Scientist: The target is a bacterial pyridoxamine 5'-phosphate oxidase N-terminal domain-containing protein.

Target sequence: MNQSERRQYVFDHRTCILGYSRKNDGPSMSVVYYVRDGDDLLISTMAGRSKALAIARNPKISLCVLDEKWPLGYLQVYANAVIETDFDQTVDVMRRITDLMAGERMPDSKLPAIEAMCREENRVVIRATPYSTFQTPPRHVYTADDIDTLSHTTSSSVPW

Starting binder: SEERRRFRELAKKYLTPEQIEELEEAIAKQAHLGMLVIAANVKDPEERAELLVAFAKANKIELDDEVWEDLENEMDNEEHKERVRKLR

The predicted pose of the binder on its target:
Amino acid sequence: MNQSERRQYVFDHRTCILGYSRKNDGPSMSVVYYVRDGDDLLISTMAGRSKALAIARNPKISLCVLDEKWPLGYLQVYANAVIETDFDQTVDVMRRITDLMAGERMPDSKLPAIEAMCREENRVVIRATPYSTFQTPPRHVYTADDIDTLSHTTSSSVPW
Amino acid sequence: SEERRRFRELAKKYLTPEQIEELEEAIAKQAHLGMLVIAANVKDPEERAELLVAFAKANKIELDDEVWEDLENEMDNEEHKERVRKLR
Repeated sequence: MNQSERRQYVFDHRTCILGYSRKNDGPSMSVVYYVRDGDDLLISTMAGRSKALAIARNPKISLCVLDEKWPLGYLQVYANAVIETDFDQTVDVMRRITDLMAGERMPDSKLPAIEAMCREENRVVIRATPYSTFQTPPRHVYTADDIDTLSHTTSSSVPW
Repeated sequence: SEERRRFRELAKKYLTPEQIEELEEAIAKQAHLGMLVIAANVKDPEERAELLVAFAKANKIELDDEVWEDLENEMDNEEHKERVRKLR
């Protein structure tokens, strides 16, 4: 995939594995939803949770965007992250995420409940600004005959 | 309270006046935002753990097990690990 195709891939997906650094372990990883804001990705998190504290300490993160259907491919996204605390933005991001989860637009009558959830859970927003992508295209074996023509794939890094 | 007095003591020790103002602005919006200010501004792992835990206690915030594990493991040093365990 070229730069434009990689951007479109990320914008057409709704979940990723978020990776953030730890000092004496390998990176911590969790599955999160994200929404687009221009060229940035927005993620809802709780202010007191380990990922938020780690990002506040070290803004370098990775996002691994997986295909949602077999055969699974992926795109690795490298980003700088900042924590944003504007409450109206936090509520908007949470609403957009719940829309993705449900597969439909939440009615405006649910907005007070979303606001209450954001307050109760001490929600904030991670703003991820991508700068580079990485991919190794997958190899798949569908039948034994594929072994006879199987070749390796070449990895590539492309600026965001 | 004793917990608030301890927190204020450590904040003056580990933060600049400008960082204390940033912390107070964050707390005014929501207590949990103060933890983000501490995490961003205190670079030494032992000072950060001490201040963060004092802040959490002063504000009745319970730190989850993953946060405690991260604080303990910021240094590969048994003296540090023991110090964090005593804070808990």

Every structure and binding outcome here is computed, and none is measured.

With the starting binder as our template, what does A40L do in helix 3?

Colleague: Predicted affinity is essentially unchanged. The binder's Ala40 rests against target Ala56, which the larger leucine only grazes. Binder Met35 gains contact with target Leu53 while binder Leu36 loses it, so the gains and losses may cancel. The template keeps alanine.

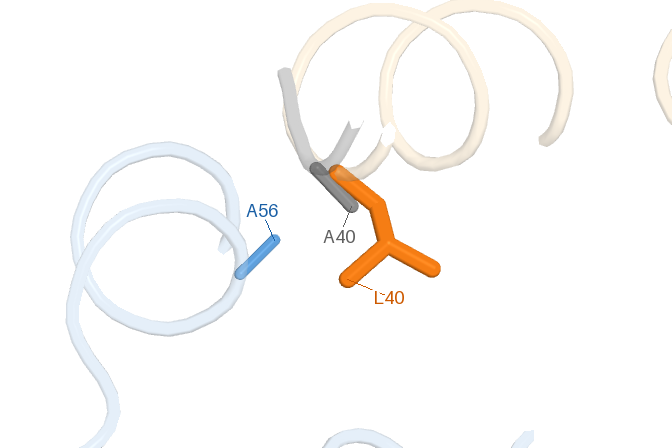
A40L beside target Ala56, with the old side chain gray, the new one orange and target residues blue. Only one of the repeated predictions is pictured each time, with dashes for its possible hydrogen bonds; the text goes by what most predictions agree on, which may be fewer bonds.

Scientist: What about A31D, in the loop before that helix?

Colleague: Predicted affinity increases. Alanine has no steady partner, whereas aspartate hydrogen-bonds to the hydroxyl-bearing Thr85 of the target. The pose also shifts: binder Gln30 and His32 give up hydrogen bonds to target Asn122, binder Leu33 settles against target Asn122 and Val124, and binder Val37 meets target Ile83. Both the new bond and the repacking plausibly help. This mutant becomes the template.

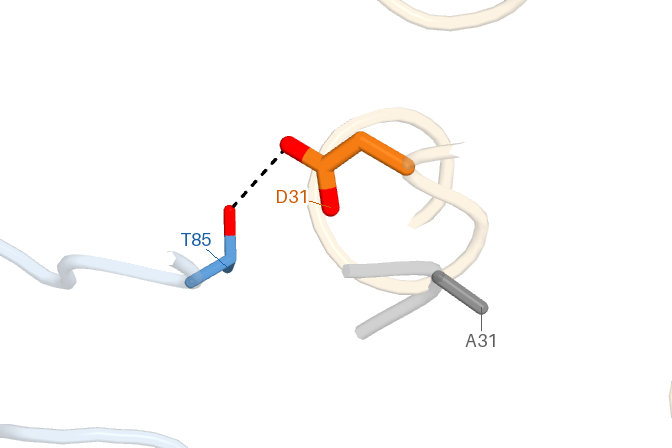
A31D and target Thr85, with the old binder laid onto the new pose.

Scientist: And G34E, in helix 3?

Colleague: That brings a large decrease in predicted affinity. Glycine lightly brushes target Thr85, and glutamate finds no lasting partner. The binder's neighboring Leu33 moves off target Thr85, Asn122 and Val124 toward Ala52 and Ile83, suggesting that the added side chain disturbs how the helix sits.

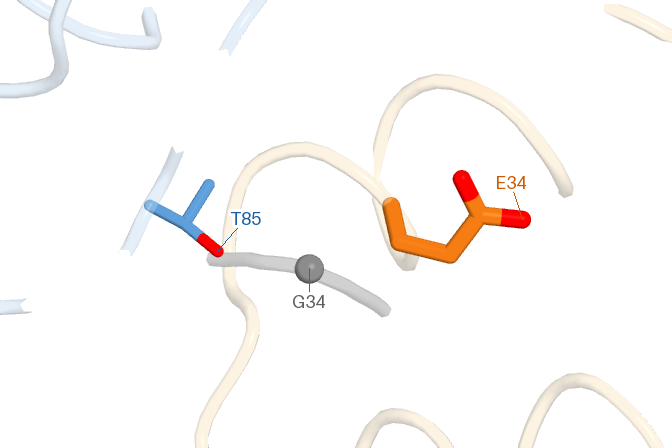
G34E shown with target Thr85.

Scientist: How does D64S fare, in the loop before helix 5?

Colleague: Predicted affinity decreases sharply. Serine preserves the backbone-to-backbone hydrogen bond with target Gly48 and the contact with target Arg49, but loses aspartate's hydrogen bond to the backbone of target Ser50. A charged carboxylate is a strong acceptor for a backbone NH, and a short hydroxyl seems a poor replacement.

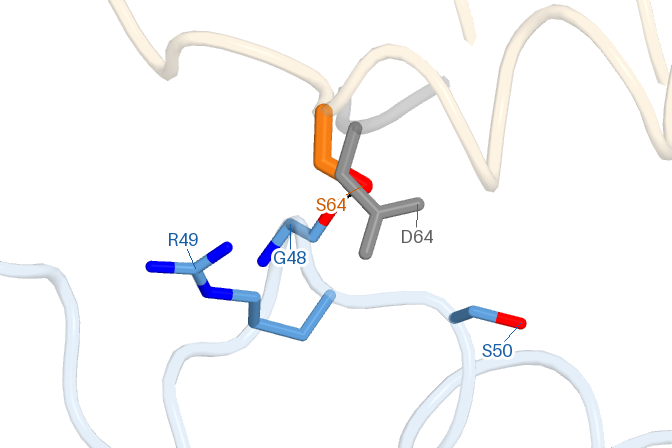
D64S with target Gly48, Arg49 and Ser50.

Scientist: What happens with D70Q, in helix 5?

Colleague: Predicted affinity decreases greatly, and the binder can no longer be placed reliably. Its Asp70 forms a salt bridge with target Arg22. Glutamine is neutral and longer, so the lost charge pairing is a likely cause, though length may matter too.

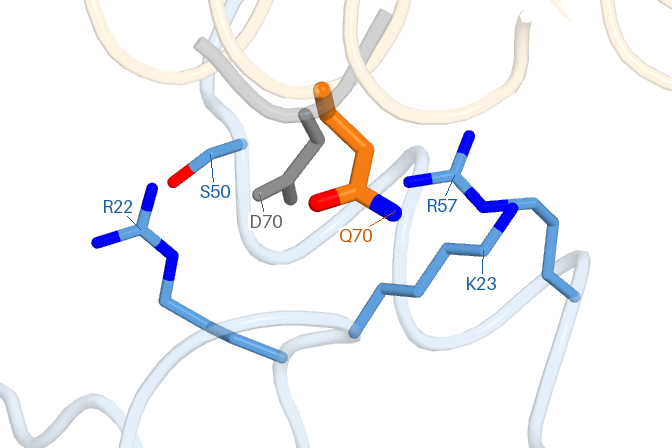
D70Q among target Arg22, Lys23, Ser50 and Arg57.

Scientist: And E66I, a turn earlier?

Colleague: There is a steep decrease in predicted affinity, with no dependable binding position. The binder's Glu66 hydrogen-bonds to target Tyr20, lies against target Arg22 and Ser50, and forms a salt bridge with that arginine. Isoleucine offers greasy bulk but cannot make either polar interaction, which probably explains the loss.

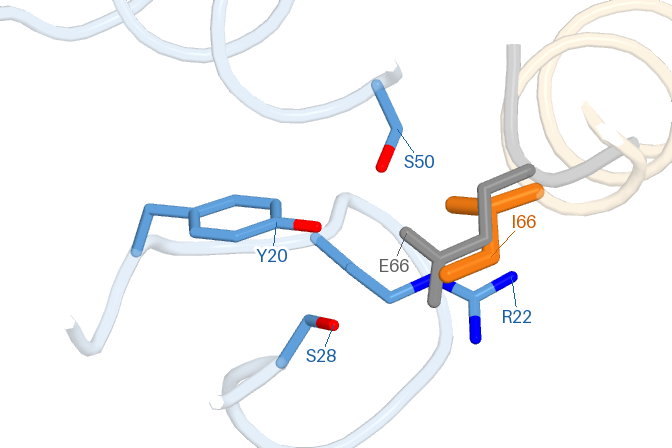
E66I with target Tyr20, Arg22, Ser28 and Ser50.

Scientist: Back in helix 3, what does L33D do?

Colleague: Predicted affinity decreases heavily, and the docking becomes uncertain. In the template, leucine nestles among target Ala47, Thr85, Asn122 and Val124. Aspartate would cover less of this patch and bury a charge there, both presumably costly.

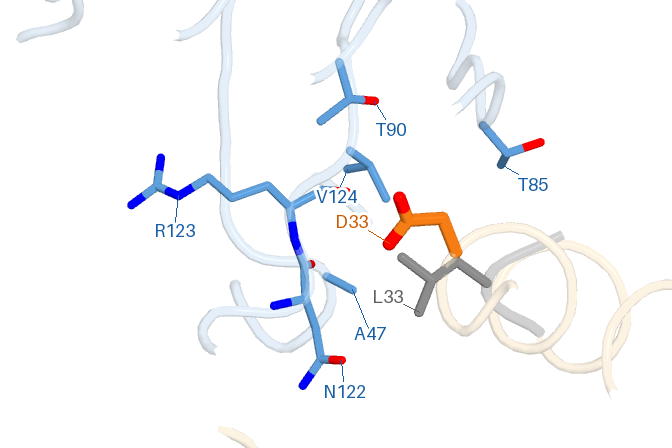
L33D with target Ala47, Thr85, Thr90, Asn122, Arg123 and Val124.

Scientist: How about E69V, in helix 5?

Colleague: The mutant shows a large decrease in predicted affinity. Glutamate forms a salt bridge with target Arg22, which valine only skims. The substitution removes a like-charge encounter with target Asp25, but that relief apparently counts for less than the bridge.

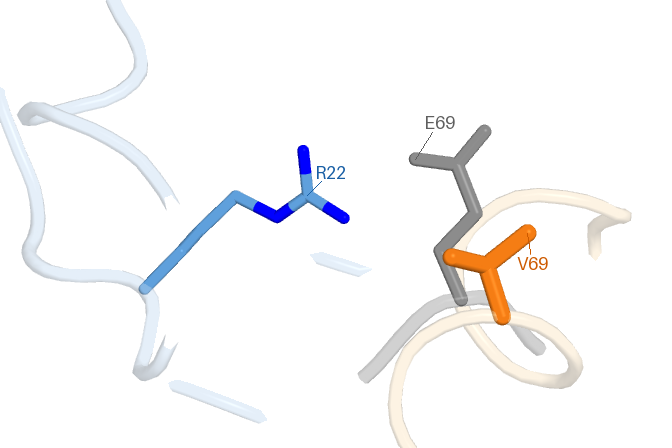
E69V beside target Arg22.

Scientist: What does D64N give?

Colleague: Predicted affinity decreases markedly, and no trustworthy arrangement emerges. Asparagine is nearly the shape of the aspartate that bonds to the backbone of target Ser50, but it is uncharged. Together with the serine result, this suggests the position needs the carboxylate itself.

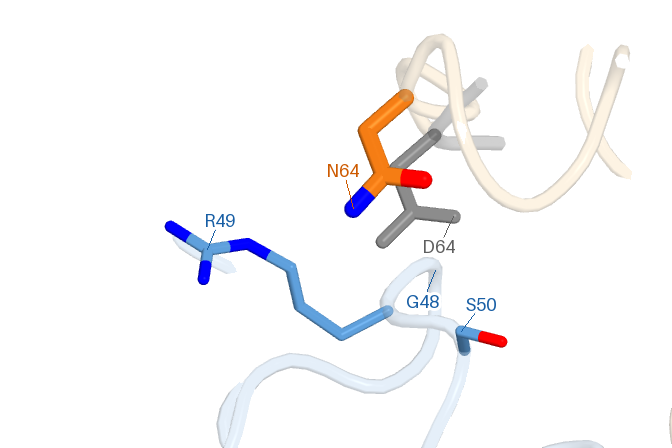
D64N with target Gly48, Arg49 and Ser50.

Scientist: And E66D, which keeps the charge?

Colleague: Predicted affinity decreases drastically, leaving the pose unresolved. Aspartate is one methylene shorter, so it may be unable to reach target Tyr20 and Arg22 together as glutamate does. With the isoleucine result, that points to a need for both charge and length.

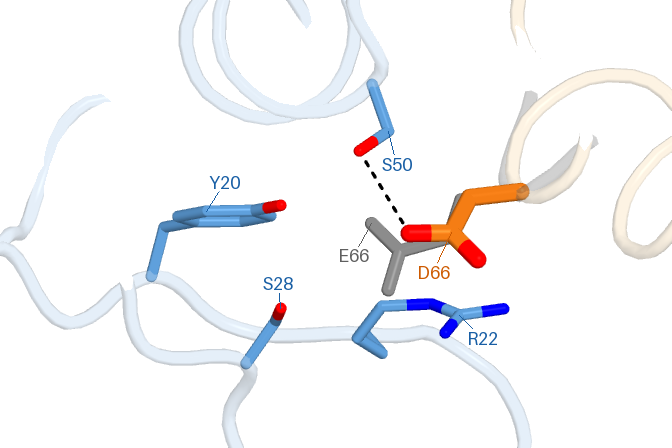
E66D with target Tyr20, Arg22, Ser28 and Ser50.

Scientist: What is the effect of L63H, in the preceding loop?

Colleague: A large decrease in predicted affinity, with the binder's placement in doubt. Leucine makes only glancing contact with target Gly48 and Leu53, too little to explain this. A polar ring might upset the loop that positions binder Asp64.

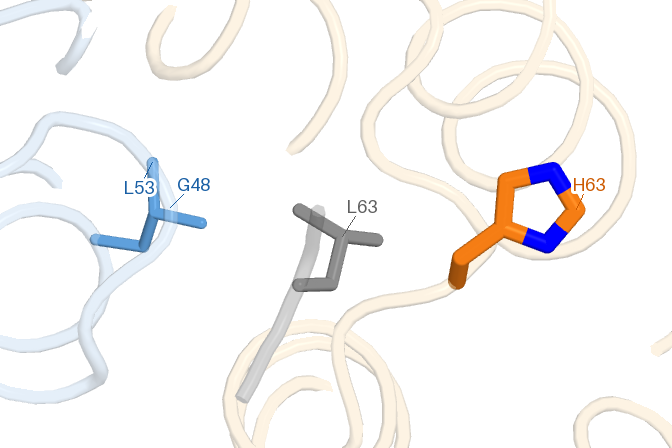
L63H with target Gly48 and Leu53, the mutant laid onto the earlier design's pose.

Scientist: And E62F, next door?

Colleague: Predicted affinity again decreases steeply, without a credible bound model. Glutamate hardly reaches target Gly48, so the contacts don't account for the effect of an aromatic ring here.

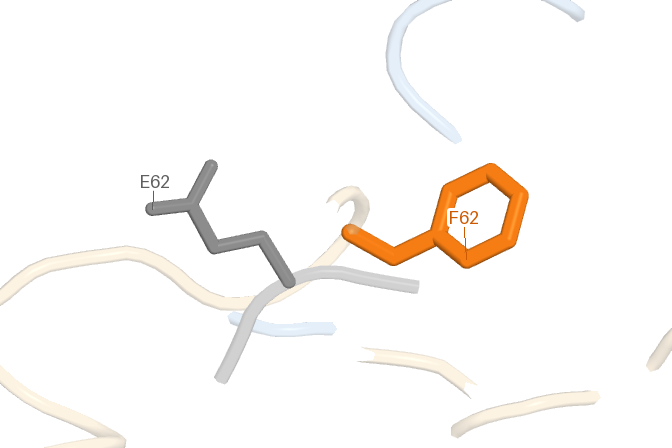
E62F, with no target residue close enough to be drawn.

Scientist: What about V67F, in helix 5?

Colleague: Predicted affinity decreases a great deal, and the binder finds no convincing seat. Valine fits against target Ser50 and Leu53, between the binder's acidic Glu66 and Asp70. Phenylalanine is also hydrophobic but much bigger, and probably pushes the surfaces apart.

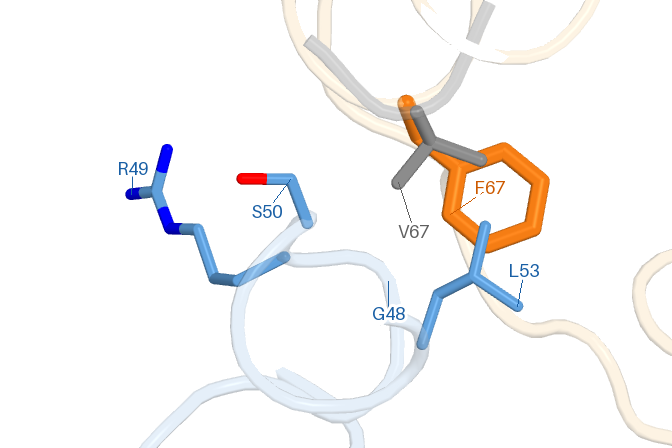
V67F with target Gly48, Arg49, Ser50 and Leu53.

Scientist: How does N41R do, in helix 3?

Colleague: It increases predicted affinity. Asparagine only brushes target Ala56 and Arg57, while arginine lies against Ala56. Binder Ala40 also gains contact with target Leu53, and binder Val67 with target Arg49. No new salt bridge appears, so the benefit likely comes from the long side chain and closer packing. The substitution joins A31D in the template.

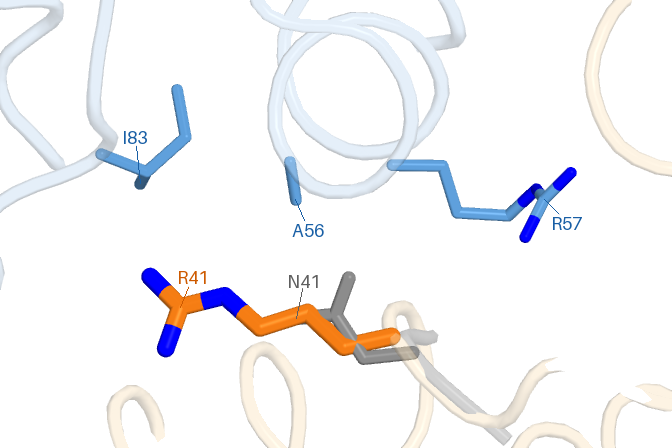
N41R with target Ala56, Arg57 and Ile83.

Scientist: And I61V, in the loop after helix 4?

Colleague: Predicted affinity holds about level. Both side chains make faint contact with target Gly48 and Asn122, so one carbon fewer seems to matter little. Binder Leu33 picks up contact with target Ala47, without clear benefit. The template retains isoleucine.

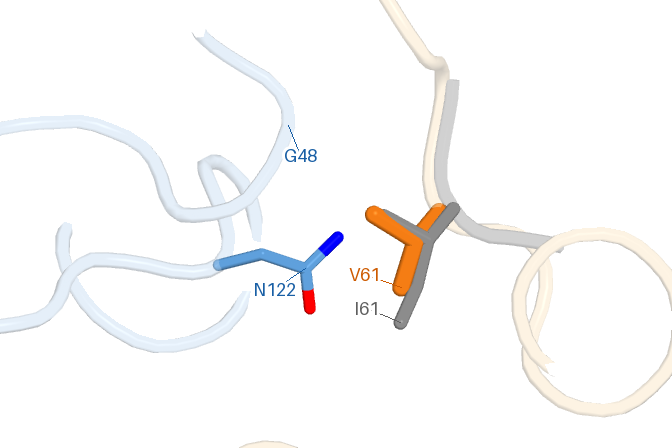
I61V with target Gly48 and Asn122.

Scientist: What does L52I do, in helix 4?

Colleague: Here predicted affinity increases. Leucine sits against target Leu53, and isoleucine has less contact with it, so the contacts don't explain the gain. The different branching might suit the binder's own packing. This substitution is carried forward.

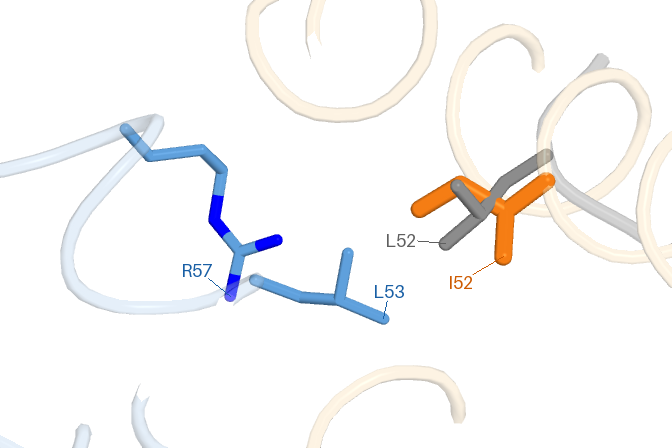
L52I with target Leu53 and Arg57.

Scientist: Which design is best overall?

Colleague: The one combining A31D, N41R and L52I. It has a confidently modelled interface and a large increase in predicted affinity over the start.

Final sequence: SEERRRFRELAKKYLTPEQIEELEEAIAKQDHLGMLVIAARVKDPEERAELIVAFAKANKIELDDEVWEDLENEMDNEEHKERVRKLR

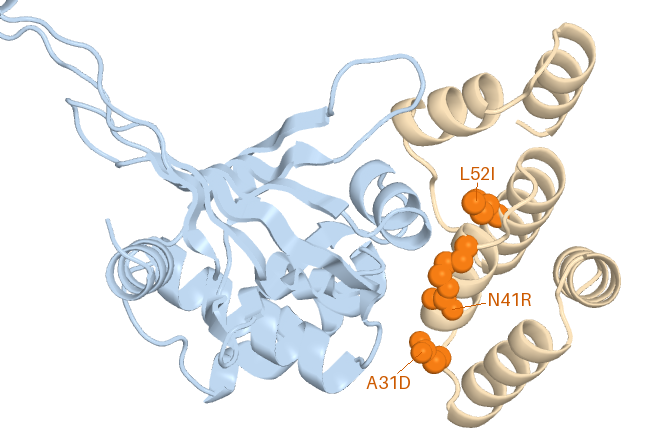
The final complex, with the target pale blue, the binder pale orange and side chains that differ from the start as orange spheres.

Scientist: So what does this target want from a binder?

Colleague: The predictions favor an acidic cluster around target Arg22, formed by binder Glu66, Glu69 and Asp70, with Glu66 long enough to reach target Tyr20 too. They also favor aspartate at binder position 64, beside the target's Gly48 to Ser50 stretch, and at 31, facing target Thr85.

For packing, they favor binder Leu33 against target Thr85, Asn122 and Val124, a compact Val67 against target Ser50 and Leu53, Arg41 over target Ala56, and isoleucine at binder position 52. Binder Leu36 and Val37 add hydrophobic contact, and Glu74 pairs with target Arg57, though these three are untested.

They argue against neutralizing the acids at binder positions 64, 66, 69 and 70, shortening Glu66, putting an acid at 33 or 34, or introducing rings at 62, 63 or 67.